# Fitting a minibinder to an adenylate kinase homolog

How does a small protein grip a surface that is both charged and greasy? This site on the eukaryotic adenylate kinase isoenzyme 6 homolog scatters aromatic rings and a methionine among glutamates and aspartates. Covering nonpolar groups is usually favorable, but stripping water from a carboxylate is costly unless a partner takes its place.

The target sequence is: MSTTKRVKPNILITGTPGTGKTSLSEILSNTHDFKHVDISALVKEKELHDGWDDEFQCYILDEDKVCDELEETMNQGGIIVDHHGCEWFPERWFDLVIVLRTDTKILNERLKKRNYNTVKIENNIDCEIYQMILEEAKNSYKHEIVKELQSTTIEDNEHNQQIIGEWINSWNKQ

The starting minibinder, 67 residues long, is: RRMTYAERRRLRLIFLIARKRGFSPEAFAATLRAFLRKYPSEAAFEQARRYYYALFGNDGFDLADLQ

A model of the two together, with the target as the first chain:
């Protein structure tokens, strides 16, 4: 039995921290009446973790609990998920996977404003230089749903809103 | 035990750097040993072995020496 197409699609917006995922996700959600799910906020708010990791300075993500928490929501459709990774989600959740890319000089400037320590900044810059999130997306999702988009400037953000908005609007014409 | 998401990301970054910069088998093995010494687990050992194989194949390297 073929799966029924969701009335509204589900979109993953991913990329290295500082690439503008949350800003783009909020704007698109407001514009198109989608629900924005910020995974980092959800994990903290609902305690979907196994404690704090002092080495990596992050919560130890409980992926199974996150998936259980979101399953019904994702089935309804019309969701934009915002997360700095992508490989552990069920592939069936997403109709489009956006990987945001940012010039490393600009990314470095943005990360310094976040009060990250030097090690955390360097690790995230390496993540972007070596295209870790893009490779992760290509290994986790079908090629035809993965879109790499530049997100360095305000003009890039506006262009990305238009590209994704057109894709959303075309969803209903099938 | 399973690797945490942070551990999986770190090991993957190690692999991507080694692939892009063209690490020798010895240099990559040394990097993998350093990771496994810090984050030991059966899952990490298995994934490190897969990354090593992806770059160099089975050329007689004994991954038991990664411990």
């Amino acid at each position: 039995m073929s799966t029924t197409k969701r009335v509204k699609p589900n979109i993953l917006i991913t990329g290295t921290p500082g690439t503008g995922k949350t800003s783009l996700s909020e704007i698109l959600s407001n514009t198109h009446d989608f629900k924005h799910v910020d995974i980092s906020a959800l994990v903290k708010e609902k305690e979907l973790h196994d404690g704090w990791d002092d080495e990596f300075q992050c919560y130890i993500l409980d992926e199974d609990k996150v998936c259980d928490e979101l399953e019904e929501t994702m089935n309804q459709g019309g969701i934009i998920v915002d997360h700095h990774g992508c490989e552990w989600f069920p592939e069936r959740w997403f109709d489009l996977v956006i990987v945001l890319r940012t010039d490393t000089k600009i990314l470095n400037e943005r990360l310094k404003k976040r009060n990250y320590n030097t090690v955390k900044i360097e690790n995230n810059i390496d993540c972007e230089i070596y295209q870790m999130i893009l490779e992760e997306a290509k290994n986790s999702y079908k090629h035809e749903i993965v879109k790499e988009l530049q997100s360095t400037t305000i003009e890039d953000n506006e262009h990305n809103q238009q590209i994704i908005g057109e894709w959303i609007n075309s969803w209903n014409k099938q | 035990r399973r690797m945490t998401y942070a551990e999986r990301r770190r090991l993957r970054l190690i692999f991507l750097i080694a692939r892009k910069r063209g690490f020798s088998p010895e240099a990559f093995a040394a990097t993998l040993r350093a990771f496994l010494r810090k984050y030991p687990s059966e899952a990490a050992f298995e994934q490190a072995r897969r990354y090593y194989y992806a770059l160099f194949g089975n050329d007689g390297f004994d991954l038991a020496d990664l411990q």

Nothing here is measured in a lab: the structures are computed, and each effect is judged from the predicted interface. Every candidate is made from the current lead, the best design so far, and compared with it.

## R9->Y and Y39->F

What happens when the binder takes R9->Y in its first helix and Y39->F in a loop? The pair is predicted to diminish binding greatly. In the starting design, R9 rests against target M132, while Y39 hydrogen-bonds to target E55 and touches F56. The swaps remove a charge and a hydroxyl, and the candidate cannot be placed reliably. Either loss could be responsible.

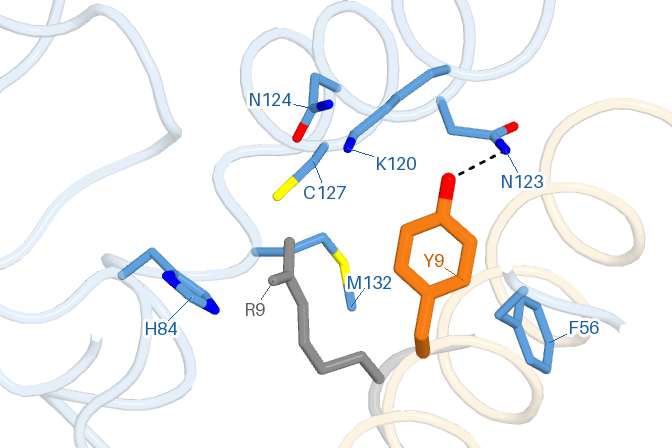
R9->Y near target H84, N123 and M132, with the old side chain gray, the new one orange and target residues blue. In every panel, a dashed line is a polar contact in that particular model; the description keeps to bonds found in a majority of the models.

## R21->W

Can an aromatic ring stand in for arginine with R21->W, far along the first helix? This swap alone is predicted to diminish binding sharply. R21 hydrogen-bonds to target Y130, and with tryptophan no dependable bound arrangement emerges. A rigid, neutral ring probably cannot reproduce arginine's reach and charge.

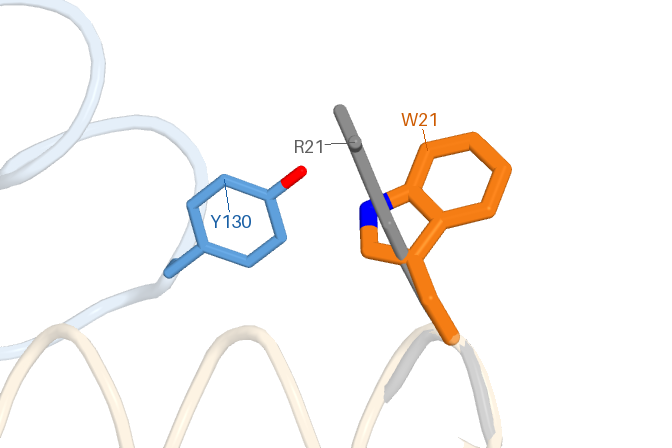
R21->W beside target Y130, with the variant laid onto the earlier design's pose.

## Y5->E and I17->R

What about adding opposite charges to the first helix, with Y5->E and I17->R? Together they are predicted to diminish binding by a wide margin. Y5 lies against target W88 and I17 against target Y130, but after the swaps the binder's position is uncertain. Glutamate may be repelled by nearby target E63, although this candidate cannot separate the two effects.

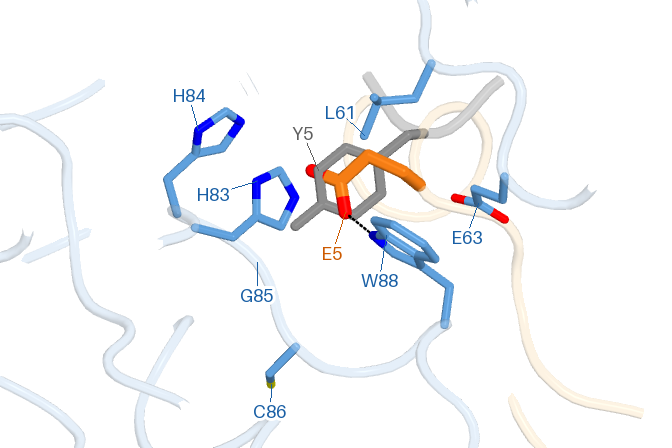
Y5->E among target L61, E63, H84 and W88.

## R19->K and K20->F

How does the first helix respond to R19->K with K20->F? Predicted binding stays about the same. K19 gives up the salt bridge that R19 makes with target E135, while F20 takes over lysine's contact with target Y130. Elsewhere, binder Y5 gains target H84 and binder L13 loses Y130. The salt bridge seems dispensable in this combination, and the starting design remains the current lead.

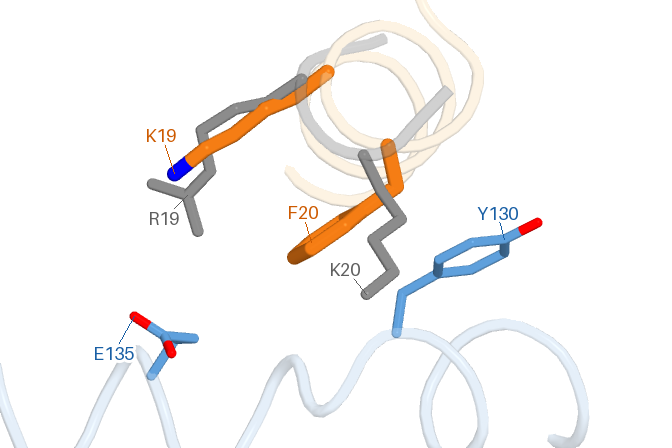
R19->K and K20->F with target Y130 and E135.

## R9->E and L16->H

Suppose the same helix takes R9->E and L16->H: what follows? The swaps are predicted to diminish binding severely. Both original residues touch target M132, and L16 also meets target E135; their replacements yield no trustworthy complex. Reversing a charge near an acidic surface could hurt, as could making a greasy contact more polar.

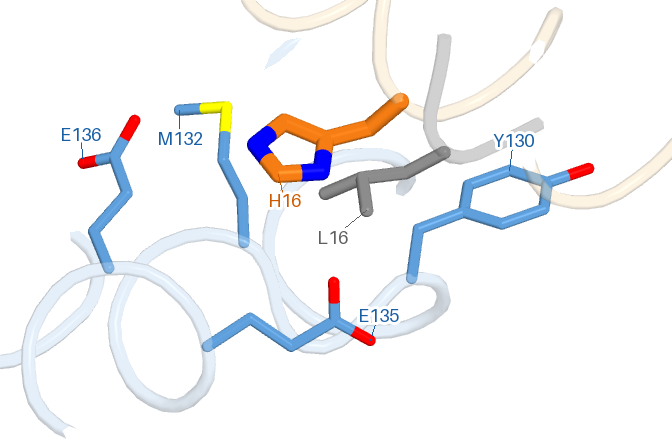
L16->H near target Y130, M132, E135 and E136.

## Y5->H and R10->M

Do Y5->H and R10->M, early in the first helix, shift the balance? They leave predicted binding essentially unchanged. Where Y5 leans on target W88, H5 touches target L61 and hydrogen-bonds to E63. M10 covers target F56 as R10 does, while binder L13 loses target M132. These exchanges appear to even out, and neither swap is kept.

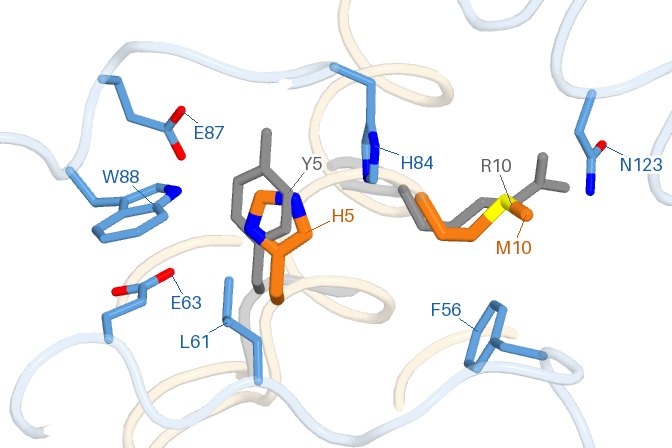
Y5->H and R10->M with target F56, L61, E63 and W88.

## R10->I

What does R10->I do on its own? Binding is predicted to hold roughly level, so the current lead stays. Isoleucine keeps the contact with target F56, as binder Y5 picks up target H84 and binder L13 lets go of M132. Position 10 apparently needs no positive charge to sit against that ring.

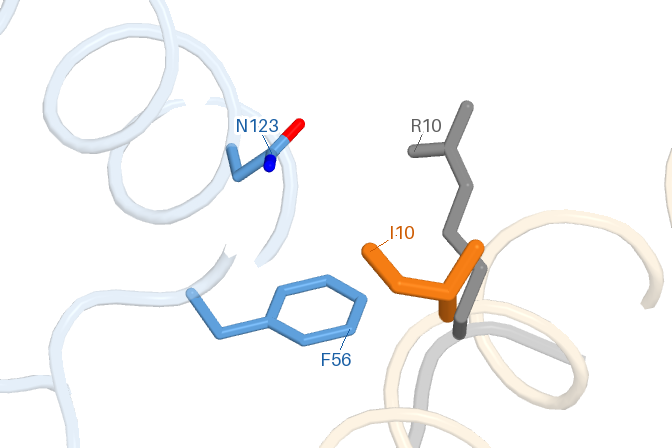
R10->I beside target F56 and N123.

## E7->M and R9->H

Where do the first-helix swaps E7->M and R9->H take the design? This candidate is predicted to diminish binding. E7 only grazes target F56, and M7 finds no lasting partner. H9 retains arginine's contact with target M132, and binder R10 even gains a hydrogen bond to target N123. The contacts do not explain the decline, though histidine's shorter reach and mostly neutral state might.

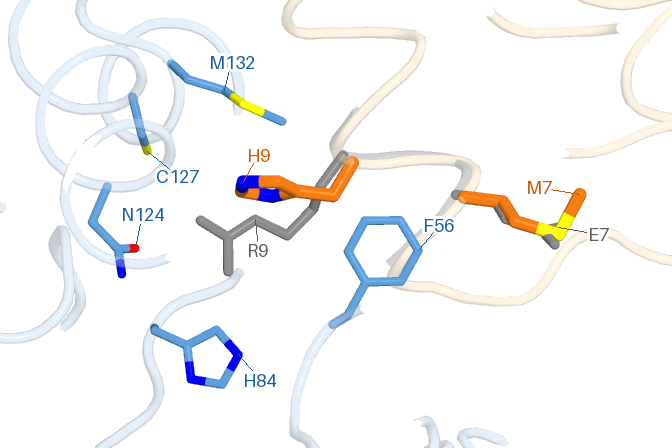
E7->M and R9->H with target F56, H84, N124 and M132.

## R10->Q and K20->H

What comes of trading two of the helix's positive charges through R10->Q and K20->H? The pair is predicted to boost binding, and both swaps enter the current lead. Q10 stays against target F56 and adds a hydrogen bond to target N123, which binder R9 now bonds to as well. H20 preserves lysine's contact with target Y130. Glutamine's amide is a natural partner for asparagine, but neither swap is tested alone, so the credit stays with the pair.

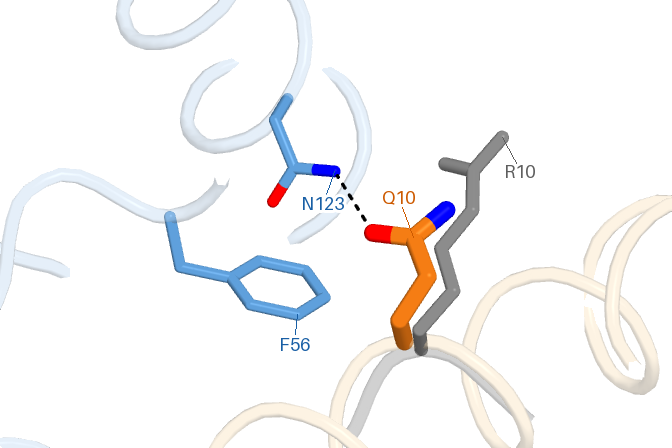
R10->Q next to target F56 and N123.

## L13->S

How much does a small polar side chain at mid-helix, L13->S, change things? It is predicted to diminish binding drastically. L13 nestles against target D126 and M132, whereas the serine candidate has no convincing placement. Leucine probably fills space and excludes water in a way that serine cannot.

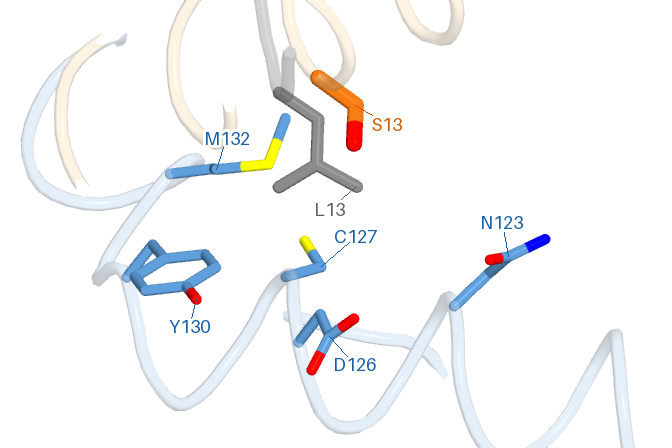
L13->S among target N123, D126, C127, Y130 and M132.

## Q10->I and L13->Y

And if that position grows instead, with L13->Y accompanied by Q10->I? This too is predicted to diminish binding greatly. The swaps remove the amide that bonds to target N123 and the leucine that meets target D126 and M132, leaving the complex poorly defined. Since isoleucine at position 10 is tolerated in the starting design, suspicion falls on tyrosine's bulk and hydroxyl.

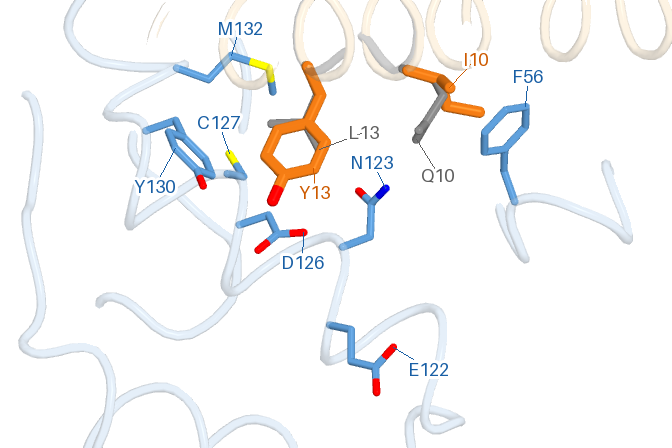
Q10->I and L13->Y, overlaid on the earlier design's pose, with target F56, N123, D126 and M132.

## I17->R

What does I17->R do alone, one helical turn further along? It is predicted to boost binding, and it joins the current lead. Isoleucine offers only contact with target Y130. Arginine keeps that, hydrogen-bonds to target N123 and forms a salt bridge with D126, so both its stem and its charged tip appear useful.

Binder Y5, L13 and L16 also gain target L61, N123 and Y130 respectively, while binder R9 loses its bond to N123. In hindsight, Y5->E looks the likelier culprit in the earlier pairing, although the surrounding sequence differs.

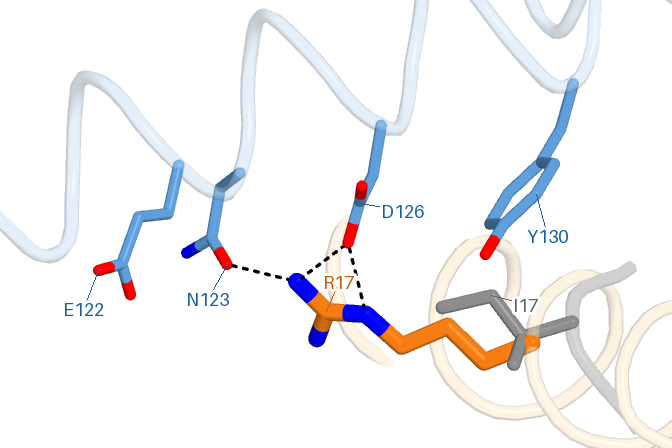
I17->R with target E122, N123, D126 and Y130.

## A6->P and Q10->R

How does A6->P, near the start of the first helix, fare alongside the reversal Q10->R? Little changes in predicted binding, and neither swap is carried forward. P6 extends alanine's contact with target F56 to C58 and I60, and proline is often tolerated in a helix's first turn. R10 keeps F56 but drops the bond to target N123. Binder Y5 gains target E63 and H83, while binder R9 loses N124 and L13 loses M132. Gains and losses may cancel.

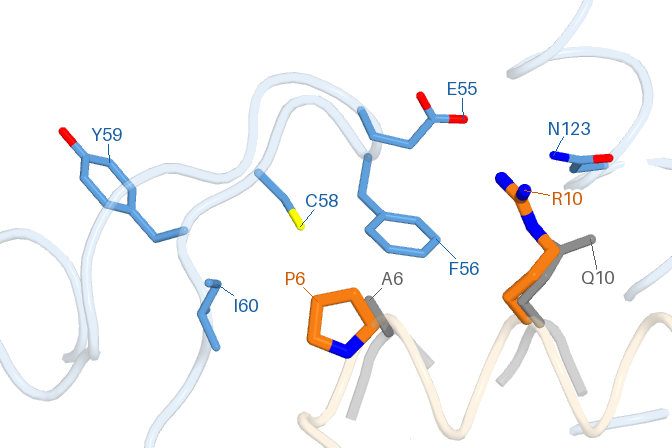
A6->P and Q10->R near target F56, C58, I60 and N123.

## Y5->L and L63->A

What follows from shrinking two binder side chains, with Y5->L in the first helix and L63->A in a loop? The combination is predicted to boost binding and becomes the current lead. Y5 presses on target L61, H84 and W88 and hydrogen-bonds to the H84 backbone; L5 merely brushes that patch.

Binder R9 now lies against H84 and bonds to its backbone, giving up target N124, while binder L13 loses M132. Leucine may be making room for R9. Binder position 63 has no persistent target contact before or after, but an indirect contribution cannot be excluded.

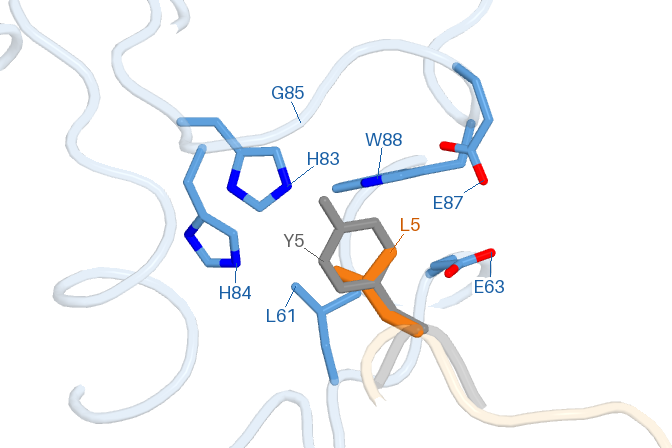
Y5->L among target L61, E63, H83, H84, E87 and W88.

## L5->M and L13->N

Can two leucines of the first helix give way to L5->M and L13->N? These swaps are predicted to diminish binding steeply. L5 skims the patch around target H84, and L13 now sits against target N123 and D126; the candidate's own contacts cannot be read with confidence. Given the serine result, polar asparagine at position 13 is the more plausible cause.

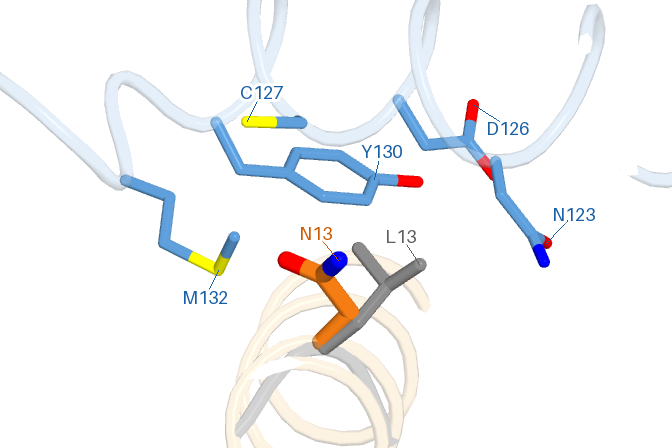
L13->N, superimposed on the earlier design's pose, with target N123, D126, Y130 and M132.

## L16->F and R17->Y

What if L16->F and R17->Y bring neighboring rings to the helix beside target Y130? The candidate is predicted to diminish binding heavily. F16 keeps leucine's contacts with target Y130 and M132 and adds E135. Y17 still meets Y130 but lacks arginine's links to target N123 and D126.

Binder R21 also loses its salt bridge to D126, binder R9 shifts from target H84 to N124, and binder R12 gains a bridge to target E136. Depriving D126 of its positive partners is a likely cost, though phenylalanine may share the blame.

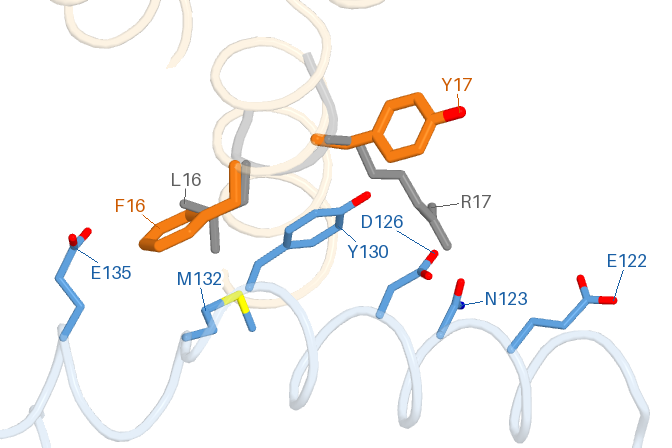
L16->F and R17->Y with target N123, D126, Y130, M132 and E135.

## A34->E and Y39->H

Away from the first helix, what do A34->E in the second helix and Y39->H in a loop bring? Predicted binding is much as before, so neither is kept. Position 34 makes no sustained target contact either way. H39 touches target F56, as Y39 does, and adds a hydrogen bond to target E55, while binder K38 loses its salt bridge to E55. One polar link may simply replace another.

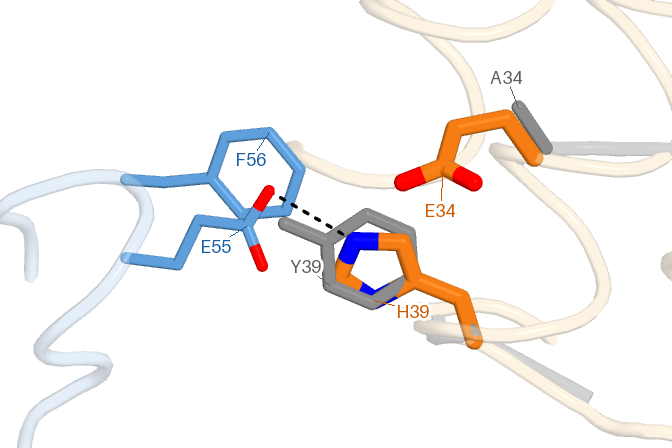
A34->E and Y39->H with target E55 and F56.

## What this target asks of a binder

The best design overall carries Y5->L, R10->Q, I17->R, K20->H and L63->A, which together are predicted to boost binding greatly over the start, with a confidently modelled interface.

Its sequence is: RRMTLAERRQLRLIFLRARHRGFSPEAFAATLRAFLRKYPSEAAFEQARRYYYALFGNDGFDAADLQ

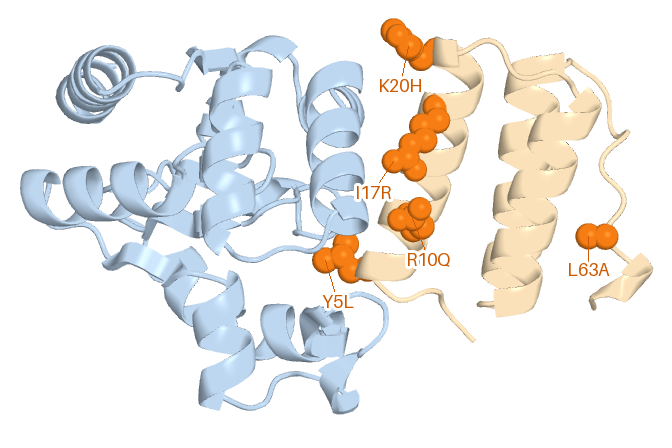
The whole final complex, with the target pale blue, the binder pale orange and side chains that differ from the start as orange spheres.

The predictions favor a first helix that combines leucines with long, positive side chains. The clearest evidence supports binder L13 against target N123 and D126, with R17 and R21 pairing with target D126 and engaging Y130. Binder R9, at target H84 and M132, and L16, at Y130 and M132, also look worth keeping, though both are changed only in pairs.

Other binder positions allow more freedom. Position 10 accepts several side chains against target F56, with glutamine also reaching N123, and position 20 meets target Y130 as lysine, phenylalanine or histidine. Position 5 can be a lightly touching leucine. Around these, modelled salt bridges join binder R2 to target D64, R8 to E63 and E87, R12 and R19 to E135, and K38 to E55, though none is tested alone.

The predictions argue against serine at position 13 and tryptophan at 21. More tentatively, from paired swaps, they disfavor other polar or bulky residues at 13, acids at 5 or 9, and aromatic rings in place of the arginines at 9 and 17.